The surface that this minibinder covers on its target, a HyaD/HybD family hydrogenase maturation endopeptidase from an unclassified Desulfovibrio, combines helices, a strand and loops, with acidic side chains set among hydrophobic ones. All structures and binding outcomes here are computed by a model, and none is measured experimentally.

Target sequence: MPEAPRILALGLGNILCGDDGFGIHAIERLYAGYEFSANVRVMDGGTQGQTLYGPVTEADCLLVFDAADMGLSPGSLAVREAEGVPLWLGARKLSPHQNGFMEVLALAALRNALPATRILIGCQPLRVEFGQSLSDGVRAAIGPAVELGVERLRALGAELRPRCGDEHLVNDEILNSRFMRCR

Starting binder, 67 residues: MSIEEEIEQNIIELQLPPKLSEEQFDKAVRYVRRRVLMNNPPSPKVLKKHEKKVEKLVRRVQKEYNA

Structure prediction before any mutation:
């Protein structure tokens, strides 16, 4: 029997910086909500760059959750399937962690190890300053984003079974309003 | 690298601001622990050993706090 494709589901962003934490909240909710078949690896990539090279090059399919400035109204979701090295198609300006991850993808392409399928589930941020909380629109988008991710993972060959709620896997704000720098 | 060392490394990389309350620091540690365990799920034997090391760490910290 043919082997199932290796799938990496990856959340990116800085959980300390408002809506830039979208990808982290999405990946945590995905991880908490489902049991996955053995061909699926789920990772919180944070703002890590080069350390993601191994996991990326070991995957046949890559699904990324990340906040991205796509010129949409805040909280809007967009699903993009990359045809080349760039993952954030339609983004106006990339953050440092997005640029760092693009370097990982470029290196993988040079080594003929780029995952054949690369999907972004992006969310338009309202605010990304250090110490800010998620905006209401982005917070509301996390559930729908995870549902889109589940649909795409299943289409890629993942088996996902919902599990009973596990509240200790849900992340609350680490910082409070006293660390917000400006409003 | 041990789970504890990986947690310590990820806490450093998170770049937490100074002067966190105990509650905020605890939330950050719980988040980093979830990240580490999600990213590299240990075998059941390794997880059991990690739990014992955490118990020892907690006892050491409590002793130092009360000294």
């Amino acid at each position: 029997m043919p082997e199932a494709p290796r799938i990496l589901a990856l959340g990116l962003g800085n959980i300390l910086c408002g809506d830039d934490g979208f990808g982290i909240h999405a990946i945590e909710r995905l991880y908490a909500g489902y049991e996955f078949s053995a061909n699926v690896r789920v990772m919180d990539g944070g703002t890590q760059g080069q350390t993601l090279y191994g996991p990326v090059t070991e995957a046949d399919c890559l699904l990324v959750f990340d906040a991205a400035d796509m010129g949409l109204s805040p909280g809007s979701l967009a699903v993009r399937e990359a045809e080349g090295v760039p993952l954030w198609l339609g983004a106006r300006k990339l953050s440092p962690h997005q640029n760092g991850f693009m370097e990982v993808l470029a290196l993988a392409a040079l080594r003929n190890a780029l995952p054949a399928t690369r999907i972004l589930i992006g969310c338009q941020p309202l605010r990304v300053e250090f110490g800010q909380s998620l905006s209401d629109g982005v917070r509301a988008a996390i559930g729908p984003a995870v549902e889109l991710g589940v649909e795409r993972l299943r289409a890629l060959g993942a088996e996902l079974r919902p599990r009973c709620g596990d509240e200790h896997l849900v992340n609350d704000e680490i910082l409070n309003s006293r660390f917000m720098r400006c409003r | 690298m041990s789970i504890e060392e990986e947690i310590e490394q990820n806490i450093i990389e998170l770049q937490l601001p100074p002067k966190l309350s105990e509650e905020q620091f605890d939330k950050a540690v719980r988040y980093v622990r979830r990240r580490v365990l999600m990213n590299n799920p240990p075998s059941p034997k390794v997880l059991k050993k990690h739990e014992k090391k955490v118990e020892k760490l907690v006892r050491r910290v409590q002793k130092e706090y009360n000294a």

Each mutant is compared with the baseline, the best design so far. Residues belong to the binder unless assigned to the target.

The first mutant changes Glu13 to Lys, Pro18 to Met and Lys27 to Ser. Glu13 grazes target Gln48, Pro18 target Phe179, and Lys27 target Glu173 and Ile174. Predicted affinity falls sharply, and no reliable pose emerges. Such light contacts do not explain the loss, though charge reversal or a looser loop may contribute.

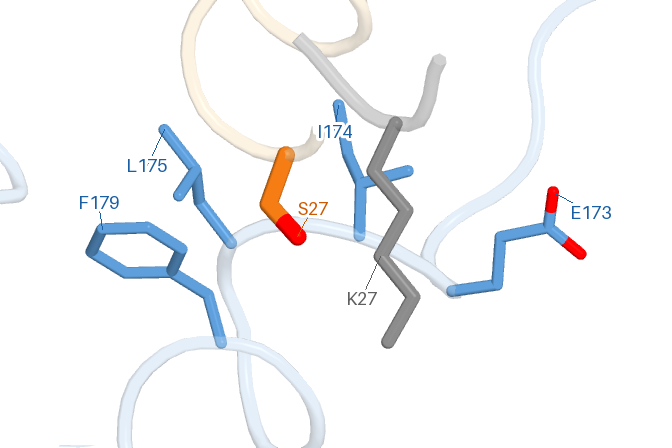
Lys27 to Ser near target Glu173, Ile174, Leu175 and Phe179, with the old side chain gray, the new one orange and target residues blue. Here and below, any dashes link polar atoms that lie close in one sampled model; the text follows the consensus of the predictions, so the two can differ.

Val54 to Leu alters a position in the third helix with no steady target contact. The change is predicted to be beneficial and enters the baseline. Leu54 makes no steady contact either, but the pose shifts: Pro17 leaves target Leu175 and Phe179, and Tyr31 leaves target Ile174. The larger side chain may act through the binder's own packing.

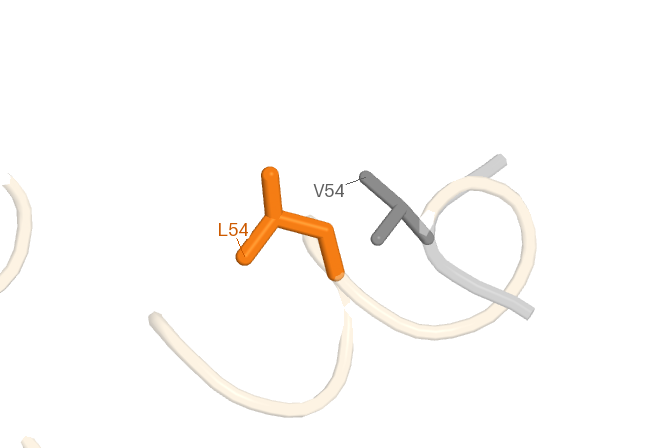
Val54 to Leu, with no target residue close enough to be drawn.

Gln24 to Thr, Arg33 to Gln and Leu37 to Ile replace residues of the second helix that have no steady hold on the target. Together they are predicted to be neutral, and the baseline stays. The replacements also stand clear, which may explain the tolerance. In a shifted pose, Leu16 gains packing against target Leu16, while Asn10 loses a hydrogen bond to target Gln48.

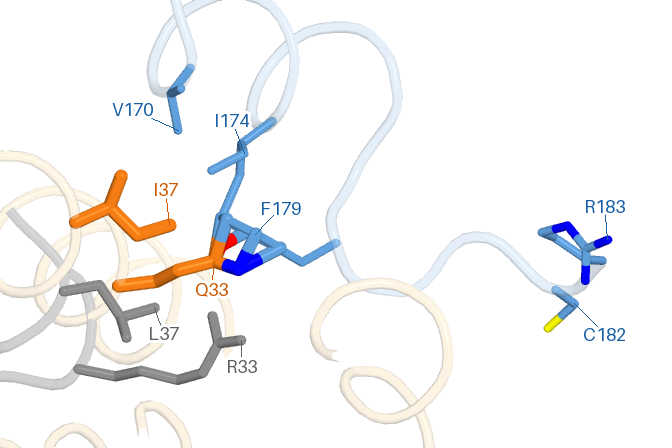
Arg33 to Gln and Leu37 to Ile near target Val170, Ile174 and Phe179.

Another mutant combines Glu13 to Asp, Arg35 to Pro and Asn39 to His. Glu13 hydrogen-bonds to target Thr47, Arg35 forms a salt bridge with target Asp44, and Asn39 lies against target Met43 and Asp44, bonding to the latter's backbone and, through its own backbone, to target Arg41. The mutant scores far below the baseline, with no dependable pose. Each change could disturb a polar contact, and proline may also distort the helix.

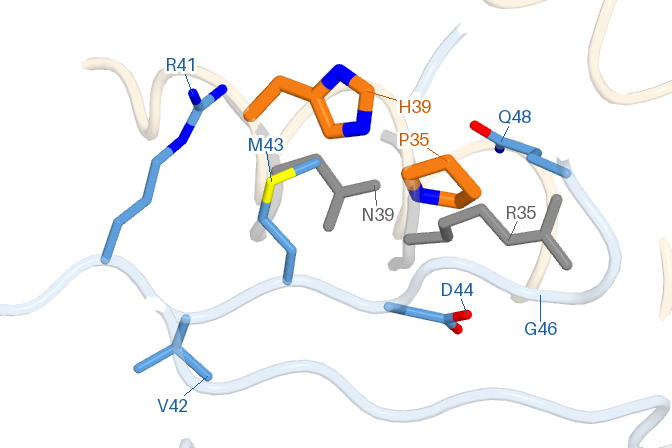
Asn39 to His and Arg35 to Pro, laid onto the earlier pose, near target Arg41, Met43 and Asp44.

Asn39 to Met changes only that asparagine, with its packing and hydrogen bonds along the target's strand. It is predicted to be strongly deleterious, and the model cannot place the binder with confidence. Methionine is longer and lacks the amide, so the site probably needs a compact hydrogen-bonding side chain.

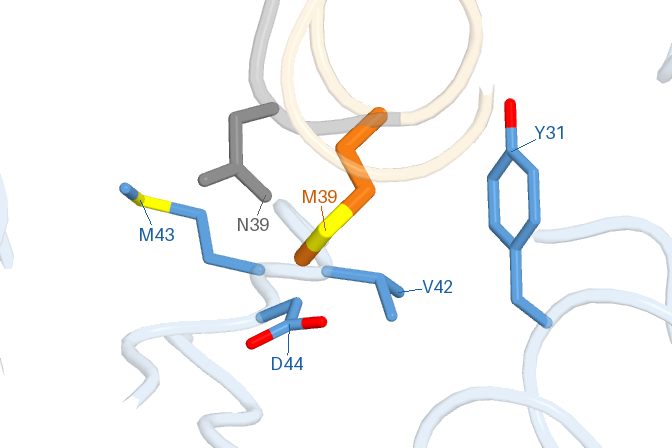
Asn39 to Met, laid onto the earlier pose, near target Tyr31, Val42, Met43 and Asp44.

Pro17 to Ile comes with Arg33 to Gln and Pro41 to Arg. Pro17 rests on target Phe130, Arg33 has no steady partner, and Pro41 brushes target Tyr31. Predicted affinity falls steeply. In the altered pose, Leu20 takes over Phe130 from position 17, Gln33 remains unengaged, and Arg41 only skims the target. Arg35 loses its salt bridge to target Asp44. Removing both prolines may loosen the loops that position the helices.

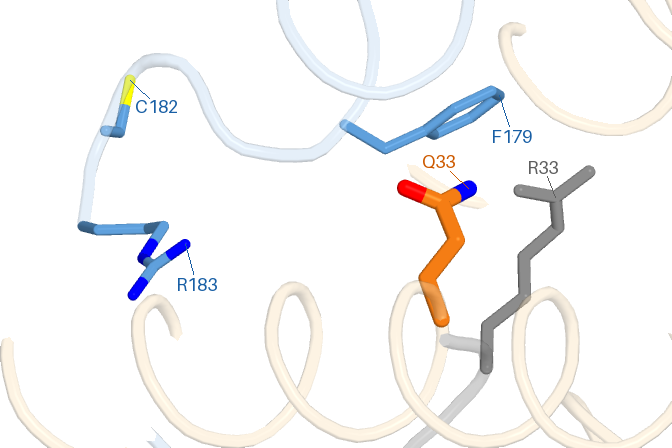
Arg33 to Gln near target Phe179, Cys182 and Arg183.

Arg30 to Gly, Met38 to Ile and Tyr65 to Gln are made together. Of the old residues only Met38 has steady contacts, with target Glu28, Tyr31, Val42, Met43 and Asp44. This mutant scores above the baseline and replaces it. Ile38 keeps all those partners except Asp44, while Gly30 and Gln65 stay off the target. As the pose shifts, Gln9 replaces Asn10 in bonding to target Gln48, and Glu13 gains hydrogen bonds involving backbone atoms with target Thr47 and Gln48. The stiffer, branched isoleucine may seat the helix better, but its share of the gain is not isolated.

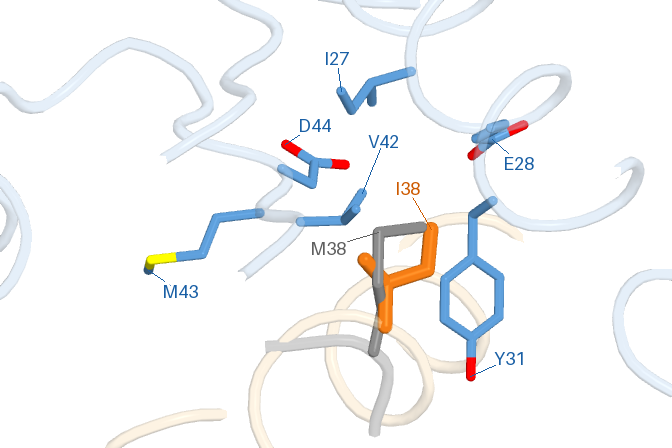
Met38 to Ile among target Glu28, Tyr31, Val42, Met43 and Asp44.

Next come Leu14 to Met, Arg33 to Val and Arg35 to Met. Leu14 packs against target Leu16 and makes a backbone hydrogen bond to target Asn14, and Arg33 now lies on target Met180. Arg35 pairs with target Asp44 and bonds to the backbone there and at target Gly45. The combination is predicted to be severely deleterious and yields no credible pose. Methionine cannot reproduce the polar network of Arg35, a plausible cause, although the other changes may matter too.

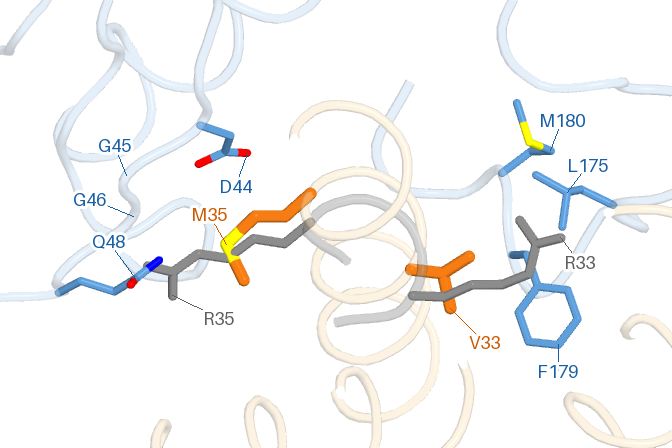
Arg35 to Met and Arg33 to Val near target Asp44, Gly45 and Met180.

Arg33 to Gln, now on its own, replaces the side chain resting on target Met180. Predicted affinity drops a long way. Gln33 meets target Phe179 instead, and the binder moves, gaining contacts such as a salt bridge from Asp26 to target Arg178 but losing hydrogen bonds from Gln9, Glu13 and Arg35 to the target's Gly45 to Gln48 loop. The same change appeared in a neutral mutant when Arg33 was unengaged, so its cost seems to depend on the pose and the surrounding sequence.

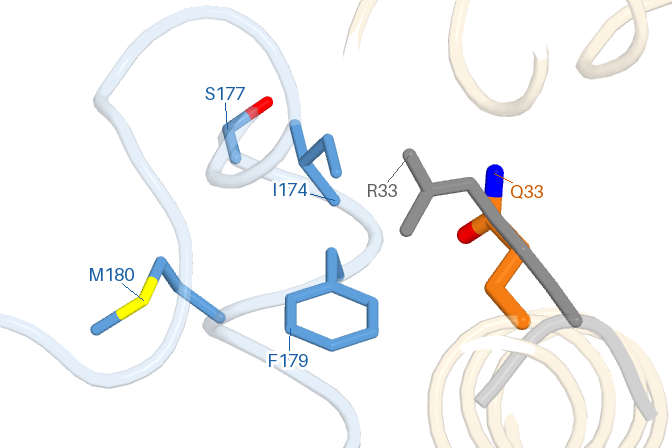
Arg33 to Gln near target Ile174, Ser177, Phe179 and Met180.

The following mutant carries Gln24 to Thr, Leu37 to Ile and Ser43 to Thr. Gln24 lightly touches target Phe130 and Gly131, Leu37 grazes target Tyr31, and Ser43 has no steady contact. It scores below the baseline. Thr24 packs against target Leu16 and Phe130, Ile37 reaches target Leu175, and Thr43 stays free. The pose shifts, and although Glu13 gains a bond to target Gln48, Gln9 loses its own and the Glu13 backbone releases target Thr47. The added packing apparently fails to compensate.

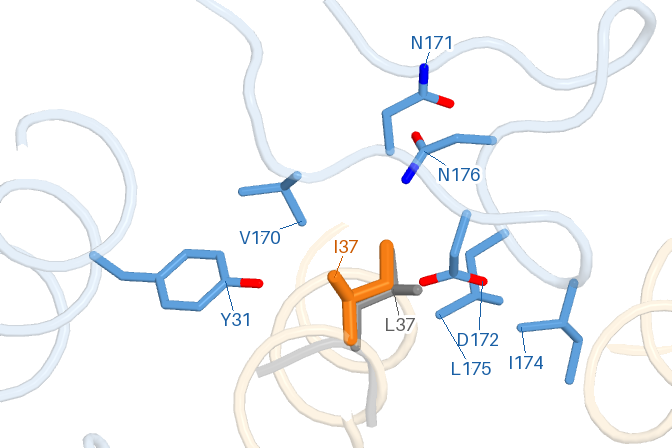
Leu37 to Ile near target Tyr31, Ile174 and Leu175.

Leu37 to Ile alone swaps the residue grazing target Tyr31 for its isomer. Predicted affinity is essentially unchanged, and Leu37 is retained. Ile37 packs against target Ile174, while Gln9 loses its bond to target Gln48. This peripheral position seems to accept either shape, which points to the other changes, or their combination, in the previous loss.

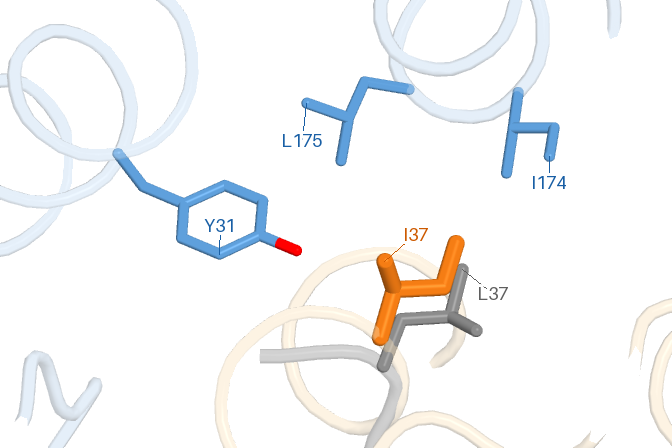
Leu37 to Ile beside target Tyr31, Ile174 and Leu175.

Leu37 to Ile is then joined by Gln15 to Gly and Lys48 to Glu. Leu37 has its light contact with target Tyr31, Gln15 brushes target Phe130, and Lys48 has no steady partner. The set is predicted to be deleterious. Ile37 lies on target Leu175, and the other two positions engage much as before. The contacts offer no explanation, though a more flexible loop or added negative charge might be responsible.

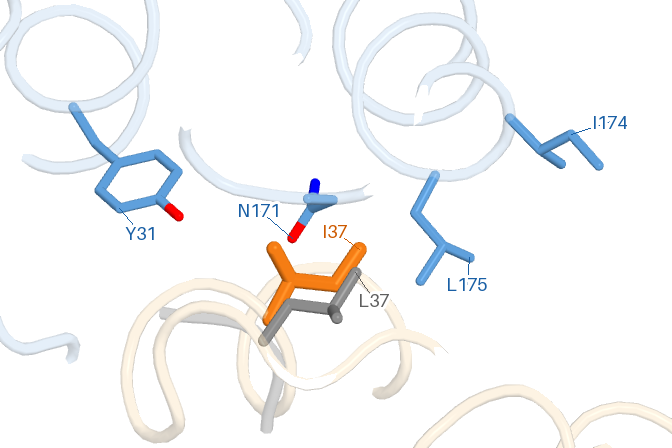
Leu37 to Ile near target Tyr31, Asn171, Ile174 and Leu175.

Tyr31 to Glu, Arg34 to His and Asn39 to Arg all affect the second helix. Tyr31 packs against target Ile15, Ile24 and Asp44 and hydrogen-bonds to the last. Arg34 pairs with target Glu28 and lies on target Leu175, and Asn39 bonds to the backbone of target Asp44. Predicted affinity falls heavily. Glu31 still touches Ile15 but brings a like charge close to Asp44, and His34 hardly reaches Glu28. Arg39 forms salt bridges with both acids, yet the pose shifts and Gln9 and Glu13 lose hydrogen bonds. New ion pairs appear not to make up for the original fit.

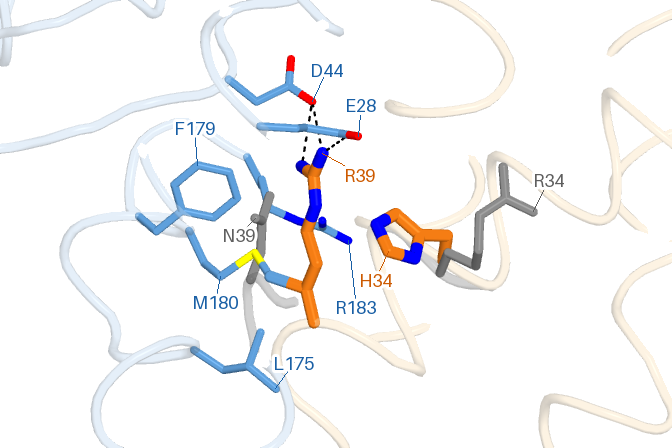
Asn39 to Arg and Arg34 to His near target Glu28, Asp44 and Leu175, with the old binder laid onto the new pose.

Leu14 to Ser, Gln15 to Lys and Ile38 to Val replace, respectively, the packing against target Leu16, a glancing contact with target Phe130, and the side chain nestled among target Glu28, Tyr31, Val42 and Met43. The mutant ranks far below the baseline, and its pose is uncertain. Shrinking both hydrophobic side chains probably leaves their sites underfilled, though neither is tested alone.

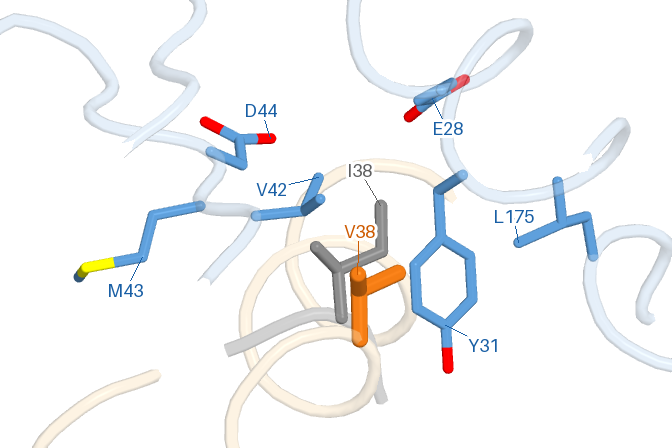
Ile38 to Val, laid onto the earlier pose, among target Glu28, Tyr31, Val42 and Met43.

Leu14 to Glu is combined with Lys27 to Phe and Tyr31 to Thr. Leu14 packs against target Leu16, which Lys27 just touches, and Tyr31 spans target Ile15, Ile24 and Asp44. The predicted effect is strongly deleterious. Glu14 has no steady contact, and Thr31 keeps only Ile15. Phe27 spreads over target Ile15, Leu16 and Arg181 to Arg183, but the binder shifts and loses bonds to target Thr47 and Gln48. Losing the leucine and tyrosine likely outweighs the new packing.

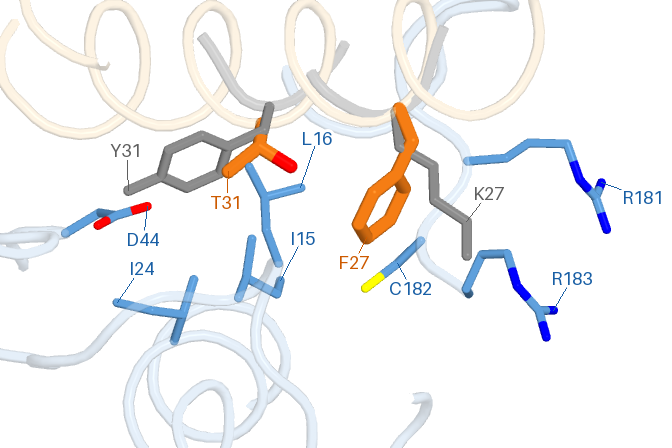
Tyr31 to Thr and Lys27 to Phe near target Ile15, Leu16, Ile24, Asp44 and Arg181 to Arg183.

His50 to Asn changes a residue of the third helix with no steady target contact. Predicted affinity falls. Asn50 is equally unengaged, so the interface gives no reason, but asparagine's low helix propensity may unsettle the binder.

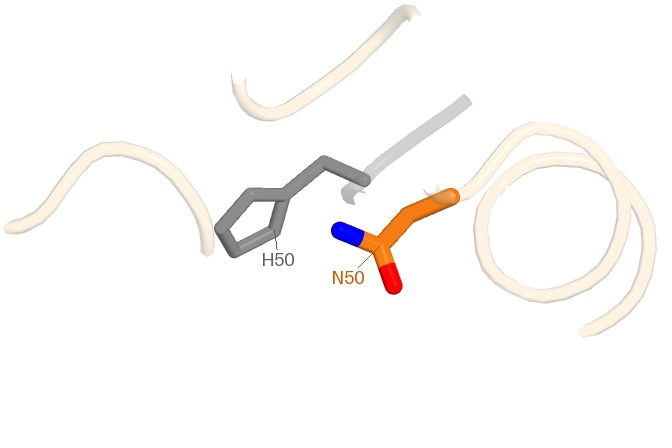
His50 to Asn, with no target residue near enough to be drawn.

The best design overall carries Val54 to Leu, Arg30 to Gly, Met38 to Ile and Tyr65 to Gln. It scores far above the start, and its interface is predicted with confidence.

Final sequence: MSIEEEIEQNIIELQLPPKLSEEQFDKAVGYVRRRVLINNPPSPKVLKKHEKKLEKLVRRVQKEQNA

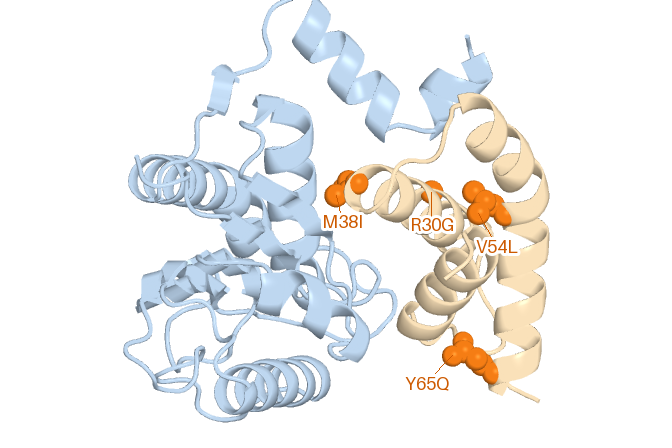
The final complex, target pale blue and binder pale orange, with side chains that differ from the start as orange spheres.

The predictions favor a binder whose second helix surrounds target Asp44 with an aromatic hydrogen-bond donor at 31, an arginine at 35 and a compact amide at 39. Arg34 answers target Glu28, the long Arg33 covers target Met180, and isoleucine at 38 fills the site by target Tyr31, Val42 and Met43. Hydrophobic Leu14 meets target Leu16, while Leu16, Pro17 and Leu20 cover target Phe130, and polar Gln9 and Glu13 hold the loop at target Thr47 and Gln48. Away from the interface, leucine is preferred to valine at 54 and histidine to asparagine at 50.

Single changes argue most clearly against methionine at 39 and, in the final pose, glutamine at 33. Combined changes also caution against an acid facing target Asp44, smaller or polar residues at hydrophobic sites, removing loop prolines, and gaining peripheral contacts at the expense of the central hydrogen bonds.